# Side-chain replacements in a nanobody against a VapC ribonuclease

The target is a VapC toxin family PIN domain ribonuclease from Devosia.

Target sequence: MILADTSAWINHWRTPNLRFARMLANQQIVMHPFVVGELATGSLKERHKTLLGLRRMYTLRPVAHDDVLDLMEARGLFSRGVGYMDLHLLAAALANPPVRIMTDDRRFGLVVGEFGLLA

Starting nanobody, numbered sequentially along the chain: EVQLVESGGGTVQPGGSLRLSCEVSGTISFIFRMGWDRQAPGKQRELVATILFSGRTNYADSVKGRFAISRDKDKNTVYLEMNNLKPEDTAVYYCDVIAFGSGSRGATHSWGQGTQVTVSS

A model of the two together, with the target as the first chain:
């Protein structure tokens, strides 16, 4: 099971990837509410159809805000060029083994890789 | 490697109490979550309770108010206090942990061998 971050979804839509498309069709991609939220702020082709499809995916429950902050402190994840939303995705994957993270963001990819979660 | 050893299971009458323990050992640098699942005969395994590294707890609705999860940070041990037990609580109870060590493997999810809890009327 793969949690794709916003960067991975945007890259797929710009430059379609057969591997990503197969994983999506086989229900191997899981969603996070914050990824839906970030994608929804953009210009989406066939917006209503696209959002309906995203909201119907198997969706991980967000980890509580204070637990994400505690994770950041416990693991020294500040000052590394990753955002609060990125850390929410990391926490959600940690809470749901064997979920791994797919990202095209280099800095987030390095952090995810340190946890052994990089797809 | 991580090893989990459950104890404290047994047979009790309805309304009784039990305390389960699980000792976690091995090469561990950080425990993200500890918890308990259970599996009754012919049913799927279900989540019972979890405790995060922060101390935050979560419970299945079927056990909320009757069960309490806690941990001993010094011993890497998690406990499940089970009160007002009902026949539907009869199951094998599995301790679980999400943790990672200093290796390249990252986070792992591990389970113990289970301990039987039987609530007989």
């Amino acid at each position: 099971m793969i949690l794709a971050d916003t960067s991975a979804w945007i890259n797929h839509w710009r430059t379609p990837n057969l591997r990503f498309a197969r994983m999506l069709a086989n229900q191997q991609i899981v969603m996070h509410p914050f990824v839906v939220g970030e994608l929804a702020t953009g210009s989406l082709k066939e917006r209503h159809k696209t959002l309906l499809g995203l909201r119907r995916m198997y969706t991980l429950r967000p980890v509580a805000h204070d637990d994400v902050l505690d994770l950041m402190e416990a693991r020294g994840l500040f000052s590394r060029g990753v955002g609060y939303m990125d850390l929410h995705l990391l926490a959600a994957a940690l809470a749901n083994p064997p979920v791994r993270i797919m990202t095209d963001d280099r800095r987030f990819g390095l952090v995810v890789g340190e946890f052994g979660l990089l797809a | 490697e991580v090893q989990l050893v459950e104890s404290g299971g047994g047979t009790v009458q309805p309304g009784g109490s039990l305390r389960l323990s699980c000792e976690v050992s091995g090469t561990i640098s950080f425990i993200f979550r500890m918890g308990w699942d259970r599996q009754a005969p012919g049913k799927q395994r279900e989540l019972v309770a979890t405790i995060l590294f922060s101390g935050r707890t979560n419970y299945a609705d079927s056990v909320k108010g009757r069960f309490a999860i806690s941990r001993d940070k010094d011993k890497n041990t998690v406990y499940l206090e089970m009160n007002n037990l009902k026949p539907e609580d009869t199951a094998v109870y599995y301790c679980d942990v999400i943790a990672f060590g200093s290796g390249s493997r990252g986070a792992t999810h591990s389970w113990g061998q289970g301990t039987q809890v039987t609530v007989s009327s």

All structures and binding changes described here are computed predictions, not experimental observations.

## Round 1: Position 53

Serine in place of the binder's Phe53 is likely a large improvement on the starting design, our initial reference. In CDR2, the phenylalanine lies against target Asp70 and Leu71. Serine gives up Leu71 but hydrogen-bonds to Asp67 and Asp70, while binder Phe30 gains contact with Asp70. This acidic stretch of helix seems to suit a hydroxyl better than a hydrophobic ring. The variant becomes the reference.

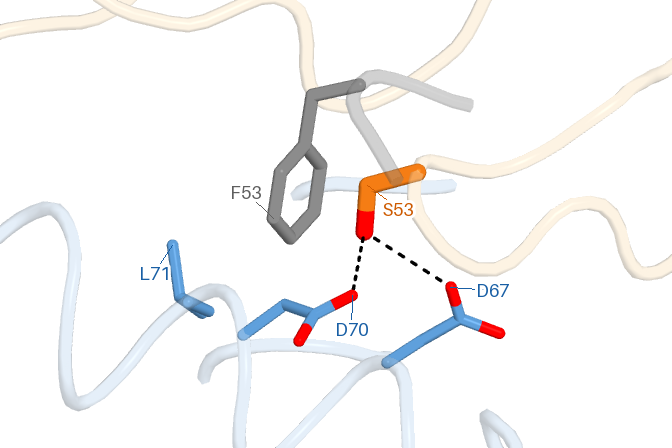
Serine (orange, new) in place of Phe53 (gray, old), with target Asp67, Asp70 and Leu71 (blue). Only one of the repeated predictions is pictured each time, with dashes for its possible hydrogen bonds; the text goes by what most predictions agree on, which may be fewer bonds.

## Round 2: Position 30

With leucine in place of Phe30, the binder is predicted to hold the target far more loosely than the reference does. The CDR1 ring rests on target Asp70, Leu71 and Ala74, whereas the variant cannot be placed reliably. Leucine may be too small to cover this surface, though no dependable structure shows it. Phe30 stays.

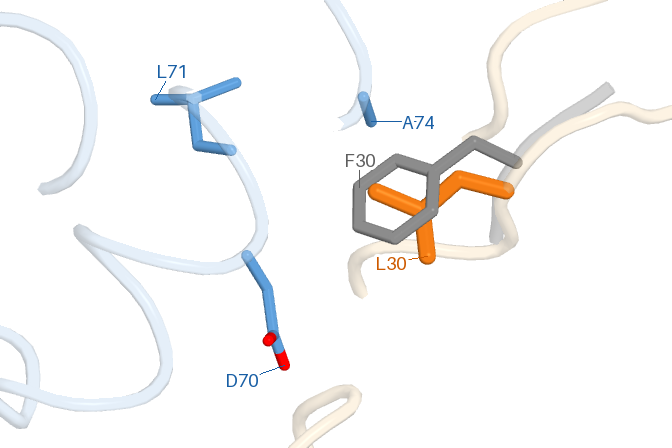
Leucine in place of Phe30, with target Asp70, Leu71 and Ala74.

## Round 3: Position 54

The variant with alanine in place of Ser54 is expected to perform better than the reference. This CDR2 residue loses its side-chain hydrogen bond to target Asp67 but keeps the backbone one, and now packs against Asp67 as well as Asp66. A methyl group may fit closely without the cost of stripping water from a hydroxyl. Ala54 is carried forward.

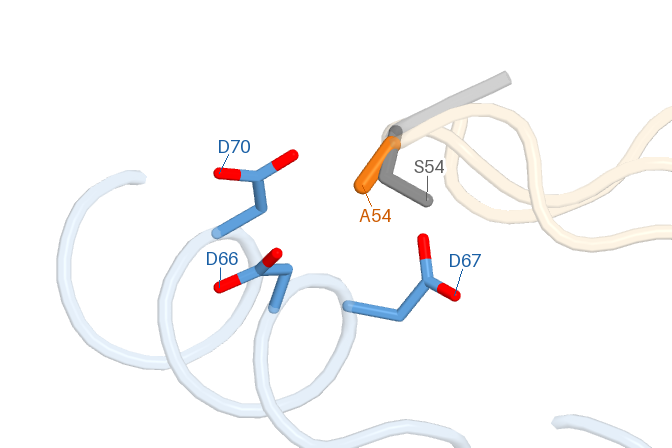
Alanine in place of Ser54, with target Asp66, Asp67 and Asp70.

## Round 4: Positions 58, 105 and 106

Tyrosine in place of Asn58, proline in place of Arg105 and alanine in place of Gly106 are together predicted to stabilize binding. In CDR2, Tyr58 keeps asparagine's packing on target Arg61 without its hydrogen bond. In CDR3, where the old residues only graze the target, Pro105 makes a backbone hydrogen bond to Arg75 and touches Glu114, and Ala106 meets Phe115. Both may also stiffen the loop. Credit cannot be divided, and all three enter the reference.

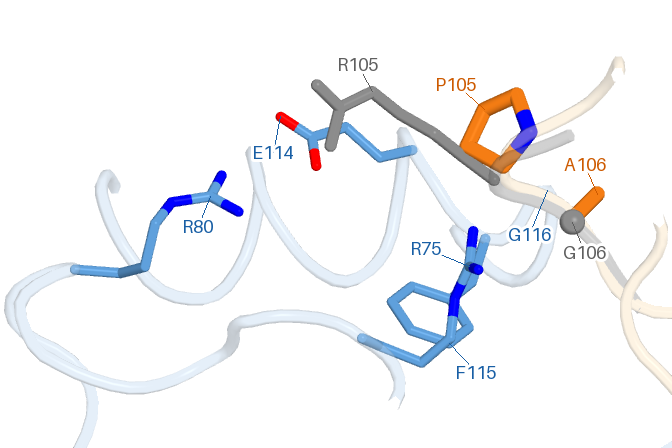
Proline in place of Arg105 and alanine in place of Gly106, with target Arg75, Arg80, Glu114, Phe115 and Gly116.

## Round 5: Positions 58 and 107

Methionine in place of Tyr58, with glycine in place of Ala107, is likely a major setback. Methionine still lies against target Arg61, but Gly107 loses alanine's faint contact with Leu94 and Phe115. These small differences hardly explain so large an effect. The missing ring or a more flexible CDR3 could contribute, and neither replacement is kept.

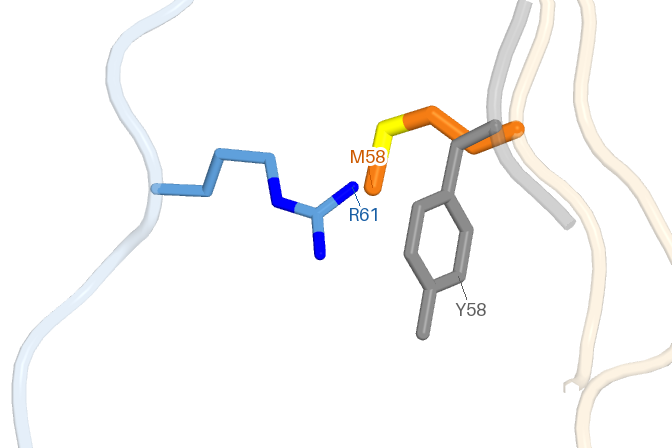
Methionine in place of Tyr58, with target Arg61.

## Round 6: Position 98

Arginine in place of Ile98 gives a much looser predicted binder than the reference. From CDR3, isoleucine packs on target Leu94, Ala95 and Pro97. Arginine instead forms salt bridges with Asp67 and Asp70, and the nanobody sits differently on the target. The charge is probably unwelcome on the hydrophobic patch, and the new salt bridges apparently do not compensate. Ile98 stays.

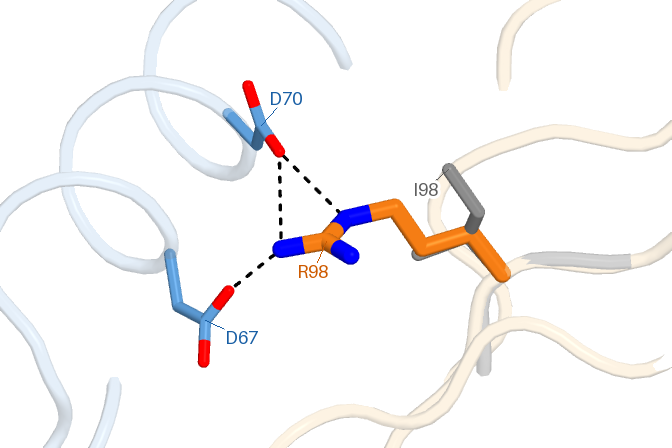
Arginine in place of Ile98, with the old binder laid onto the new pose and target Asp67 and Asp70 drawn.

## Round 7: Position 105

The variant with leucine in place of Pro105 is predicted to perform worse than the reference. The backbone hydrogen bond to target Arg75 survives, and binder Ser104 adds another, but the packing on Glu114 disappears. Proline's value may lie in that contact or in the way its ring restrains CDR3. It is retained.

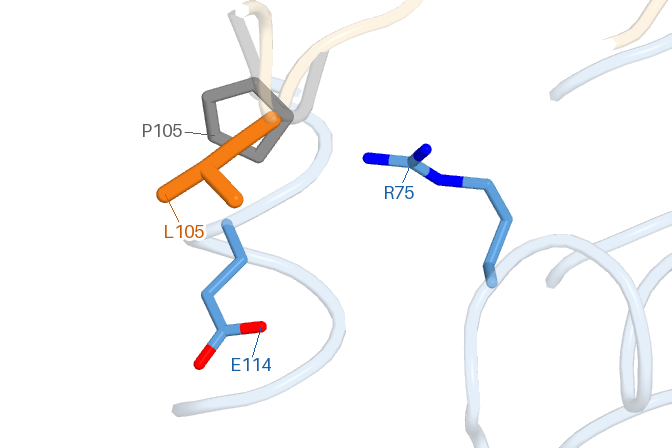
Leucine in place of Pro105, with target Arg75 and Glu114.

## Round 8: Positions 54 and 58

For serine in place of Ala54 and asparagine in place of Tyr58, the computed verdict is weaker binding. These starting residues restore side-chain hydrogen bonds to target Asp67 and Arg61, respectively. However, both positions lose their packing, the backbone bond from position 54 to Asp70 goes, and binder Leu52 leaves target Val63. Close fit seems to outweigh the added polar bonds. The reference stands.

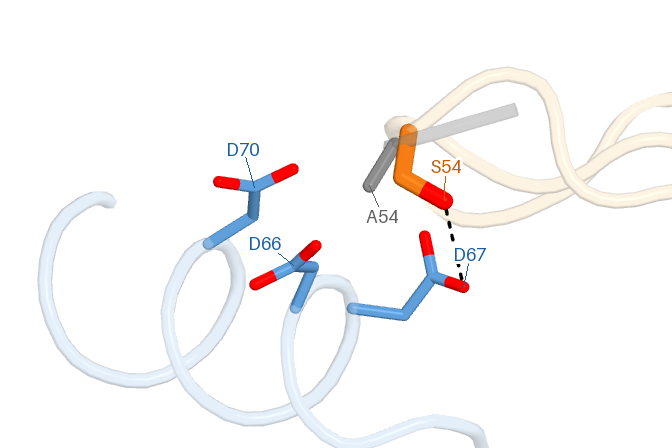
Serine in place of Ala54, with target Asp66, Asp67 and Asp70.

## Round 9: Positions 52, 53 and 58

Phenylalanine in place of Leu52, arginine in place of Ser53 and tryptophan in place of Tyr58 are together likely a wash. Phe52 keeps target Val63 and Asp67 and reaches Ala95. Arg53 trades serine's side-chain hydrogen bonds for a salt bridge with Asp70, and Trp58 still covers Arg61. Binder Ala54 loses its backbone bond to Asp70. Gains and losses may cancel, and the set is not adopted.

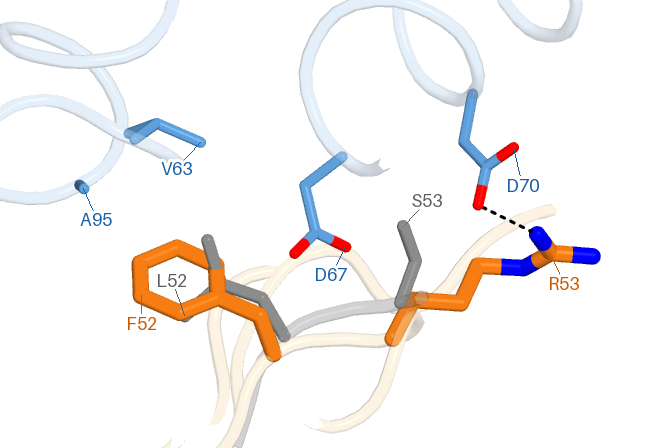
Phenylalanine in place of Leu52 and arginine in place of Ser53, with target Val63, Asp67, Asp70 and Ala95.

## Round 10: Position 54

Serine in place of Ala54, now on its own, yields a looser predicted binder than the reference. The hydroxyl again bonds to target Asp67, but packing on that residue and the backbone bond to Asp70 are lost, as is binder Leu52's contact with Val63. This replacement could therefore account for round 8 by itself, and it agrees with round 3. Alanine stays.

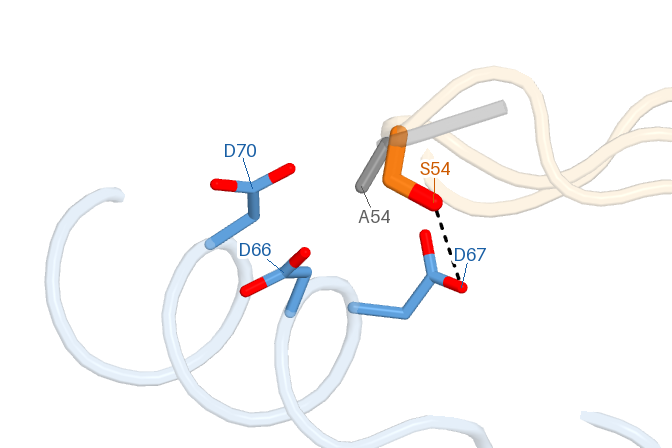
Serine in place of Ala54, with target Asp66, Asp67 and Asp70.

## Round 11: Position 100

The variant with isoleucine in place of Phe100 is expected to perform far worse than the reference. The CDR3 ring spans target Leu71, Arg75, Leu94 and Phe115, whereas isoleucine reaches neither leucine. Binder Ala106 also exchanges its packing on Phe115 for a backbone hydrogen bond with Glu114. The site appears to need a broad hydrophobic ring, so Phe100 remains.

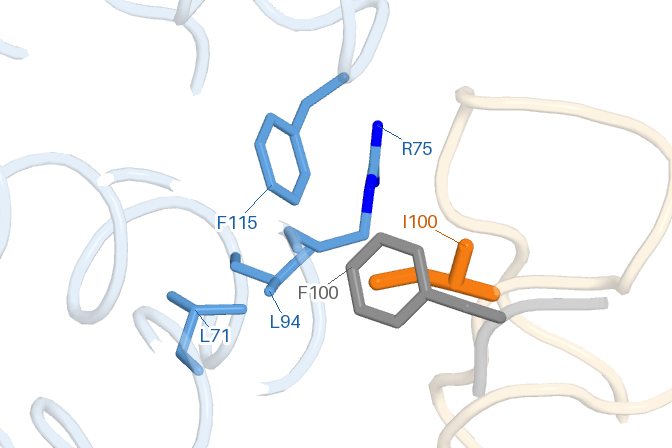
Isoleucine in place of Phe100, with target Leu71, Arg75, Leu94 and Phe115.

## Round 12: Position 56

Glycine in place of Arg56 is predicted to stabilize binding. This CDR2 arginine forms a salt bridge with target Asp67 in the starting design, but in the reference it only rests on Ala64. Glycine makes a backbone hydrogen bond to Asp67, although binder Ala54 loses its own to Asp70. Glycine's conformational freedom may let the loop turn its backbone toward the aspartate. The variant becomes the reference.

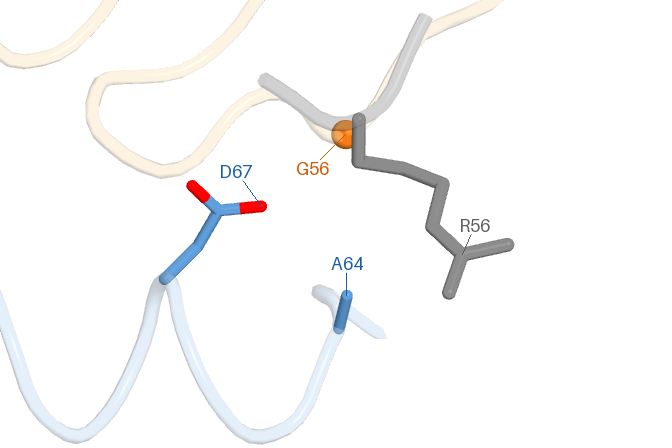
Glycine in place of Arg56, with target Ala64 and Asp67.

## Round 13: Positions 29, 53 and 100

Glutamine in place of both Ser29 and Ser53, with tyrosine in place of Phe100, is likely a severe setback. In the reference, Ser29 of CDR1 brushes target Arg75, Ser53 bonds to Asp67 and Asp70, and Phe100 occupies its largely hydrophobic site. No trustworthy binding arrangement emerges for the variant. Burying tyrosine's hydroxyl could be costly, but no single replacement can be blamed, and none is kept.

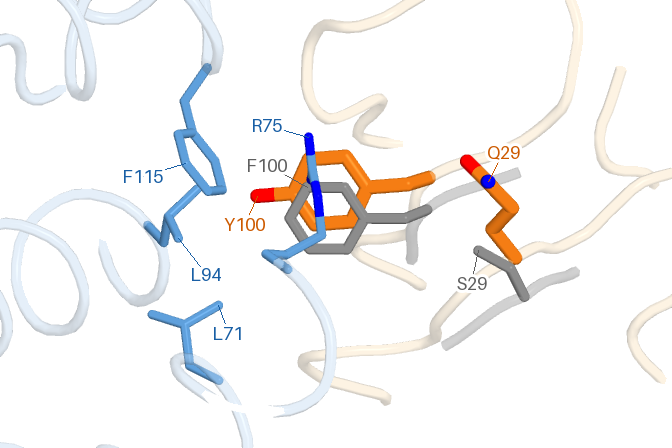
Tyrosine in place of Phe100 and glutamine in place of Ser29, with target Leu71, Arg75, Leu94 and Phe115.

## Round 14: Position 101

With leucine in place of Gly101, the binder is predicted to be about as tight as the reference. Neither residue makes lasting contact with the target from this CDR3 position, although binder Ser104 gains a backbone hydrogen bond to target Arg75. The added hydrophobic bulk seems to have nothing to pack against. Glycine stays.

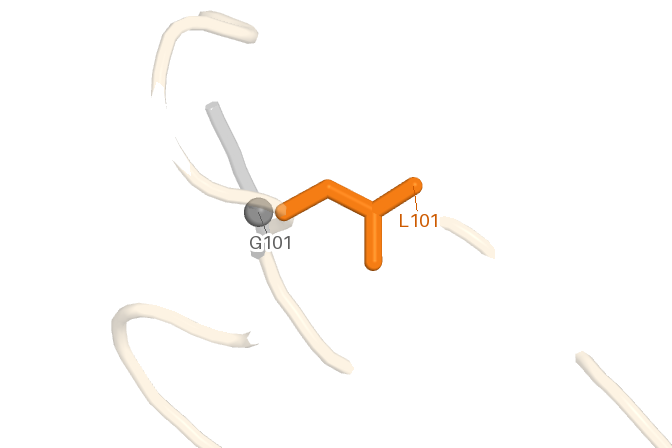
Leucine in place of Gly101, with no target residue near enough to be drawn.

## Round 15: Positions 98 and 104

The variant with valine in place of Ile98 and aspartate in place of Ser104 is expected to perform better than the reference. Valine keeps target Leu94 and Pro97. Asp104 just reaches target Arg75, which serine does not, and may benefit from the opposite charge. In CDR1, Phe32 gains packing on Asp67, and Arg33 on Ala95 and Pro97. In CDR3, Phe100 leaves Leu71, Pro105 loses its bond to Arg75, and Ala106 leaves Phe115. The cause is not isolated, and both replacements are carried forward.

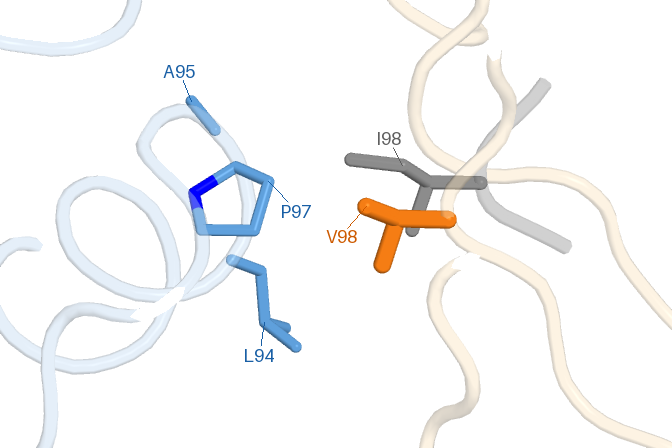
Valine in place of Ile98, with target Leu94, Ala95 and Pro97.

## Round 16: Positions 33, 58 and 105

Leucine in place of Arg33, serine in place of Tyr58 and alanine in place of Pro105 are together computed to destabilize binding greatly. Leu33 still touches target Ala95 but loses arginine's hydrogen bond to that backbone and its packing on Pro97. Ser58 swaps packing on Arg61 for a hydrogen bond, while Ala105 keeps Glu114. CDR3 gains contacts, but binder Phe32, Leu52 and Ala54 each lose some. Any of the three replacements may contribute, and the reference stands.

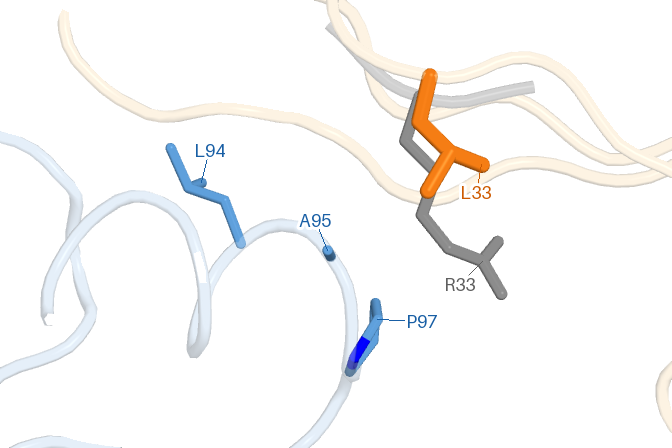
Leucine in place of Arg33, with target Leu94, Ala95 and Pro97.

## Round 17: Position 58

Isoleucine in place of Tyr58 is likely a setback. It scarcely reaches target Arg61, and binder Gly55 loses its backbone hydrogen bond to Asp67. A flat ring probably lies along arginine better than a branched side chain does, consistent with the tryptophan tolerated in round 9. Tyr58 is kept.

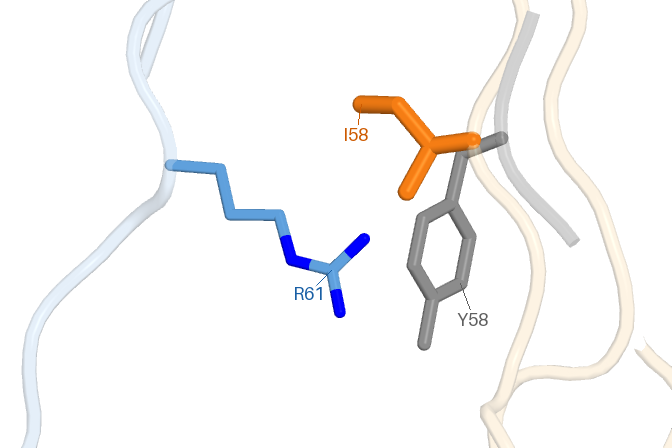
Isoleucine in place of Tyr58, with target Arg61.

## The resulting design

The best design is that of round 15. It carries Ser53, Ala54, Gly56, Tyr58, Val98, Asp104, Pro105 and Ala106, and is predicted to bind far better than the starting nanobody, with a confidently modelled interface.

Final sequence: EVQLVESGGGTVQPGGSLRLSCEVSGTISFIFRMGWDRQAPGKQRELVATILSAGGTYYADSVKGRFAISRDKDKNTVYLEMNNLKPEDTAVYYCDVVAFGSGDPAATHSWGQGTQVTVSS

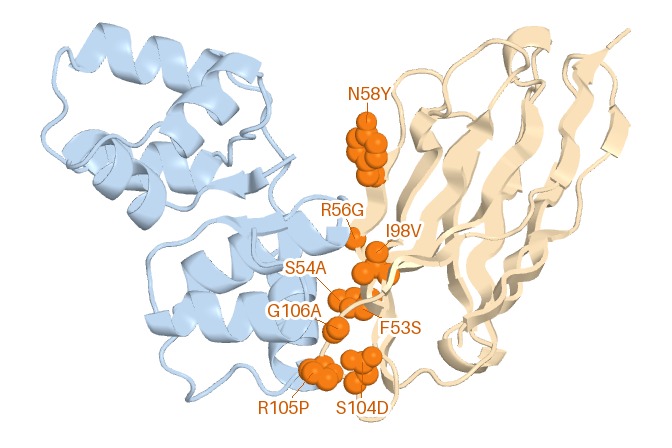
The whole final complex, with the target pale blue, the binder pale orange and side chains that differ from the start as orange spheres.

## What this target wants from a binder

The predictions favor phenylalanine at binder positions 30 and 100, the first over target Asp70, Leu71 and Ala74, the second against Arg75, Leu94 and Phe115. Aliphatic substitutes fare much worse at both. Position 98 suits a branched hydrophobic residue against Leu94 and Pro97, and arginine there is best avoided. Binder Phe32, never varied, packs between the two regions around Leu71 and Leu94. Arg33 bonds to the Ala95 backbone, though its contribution is not isolated.

Along target Asp66, Asp67 and Asp70, the predictions favor a compact CDR2 that hydrogen-bonds largely through its backbone, with serine at 53, alanine rather than serine at 54, and glycine at 56. An aromatic residue at 58 suits target Arg61, and proline is preferred to leucine at 105, where CDR3 runs beside Glu114 and Phe115. Throughout, an extra hydrogen bond or salt bridge tends to be a poor exchange for close packing, and bulk that does not reach the target brings no predicted gain.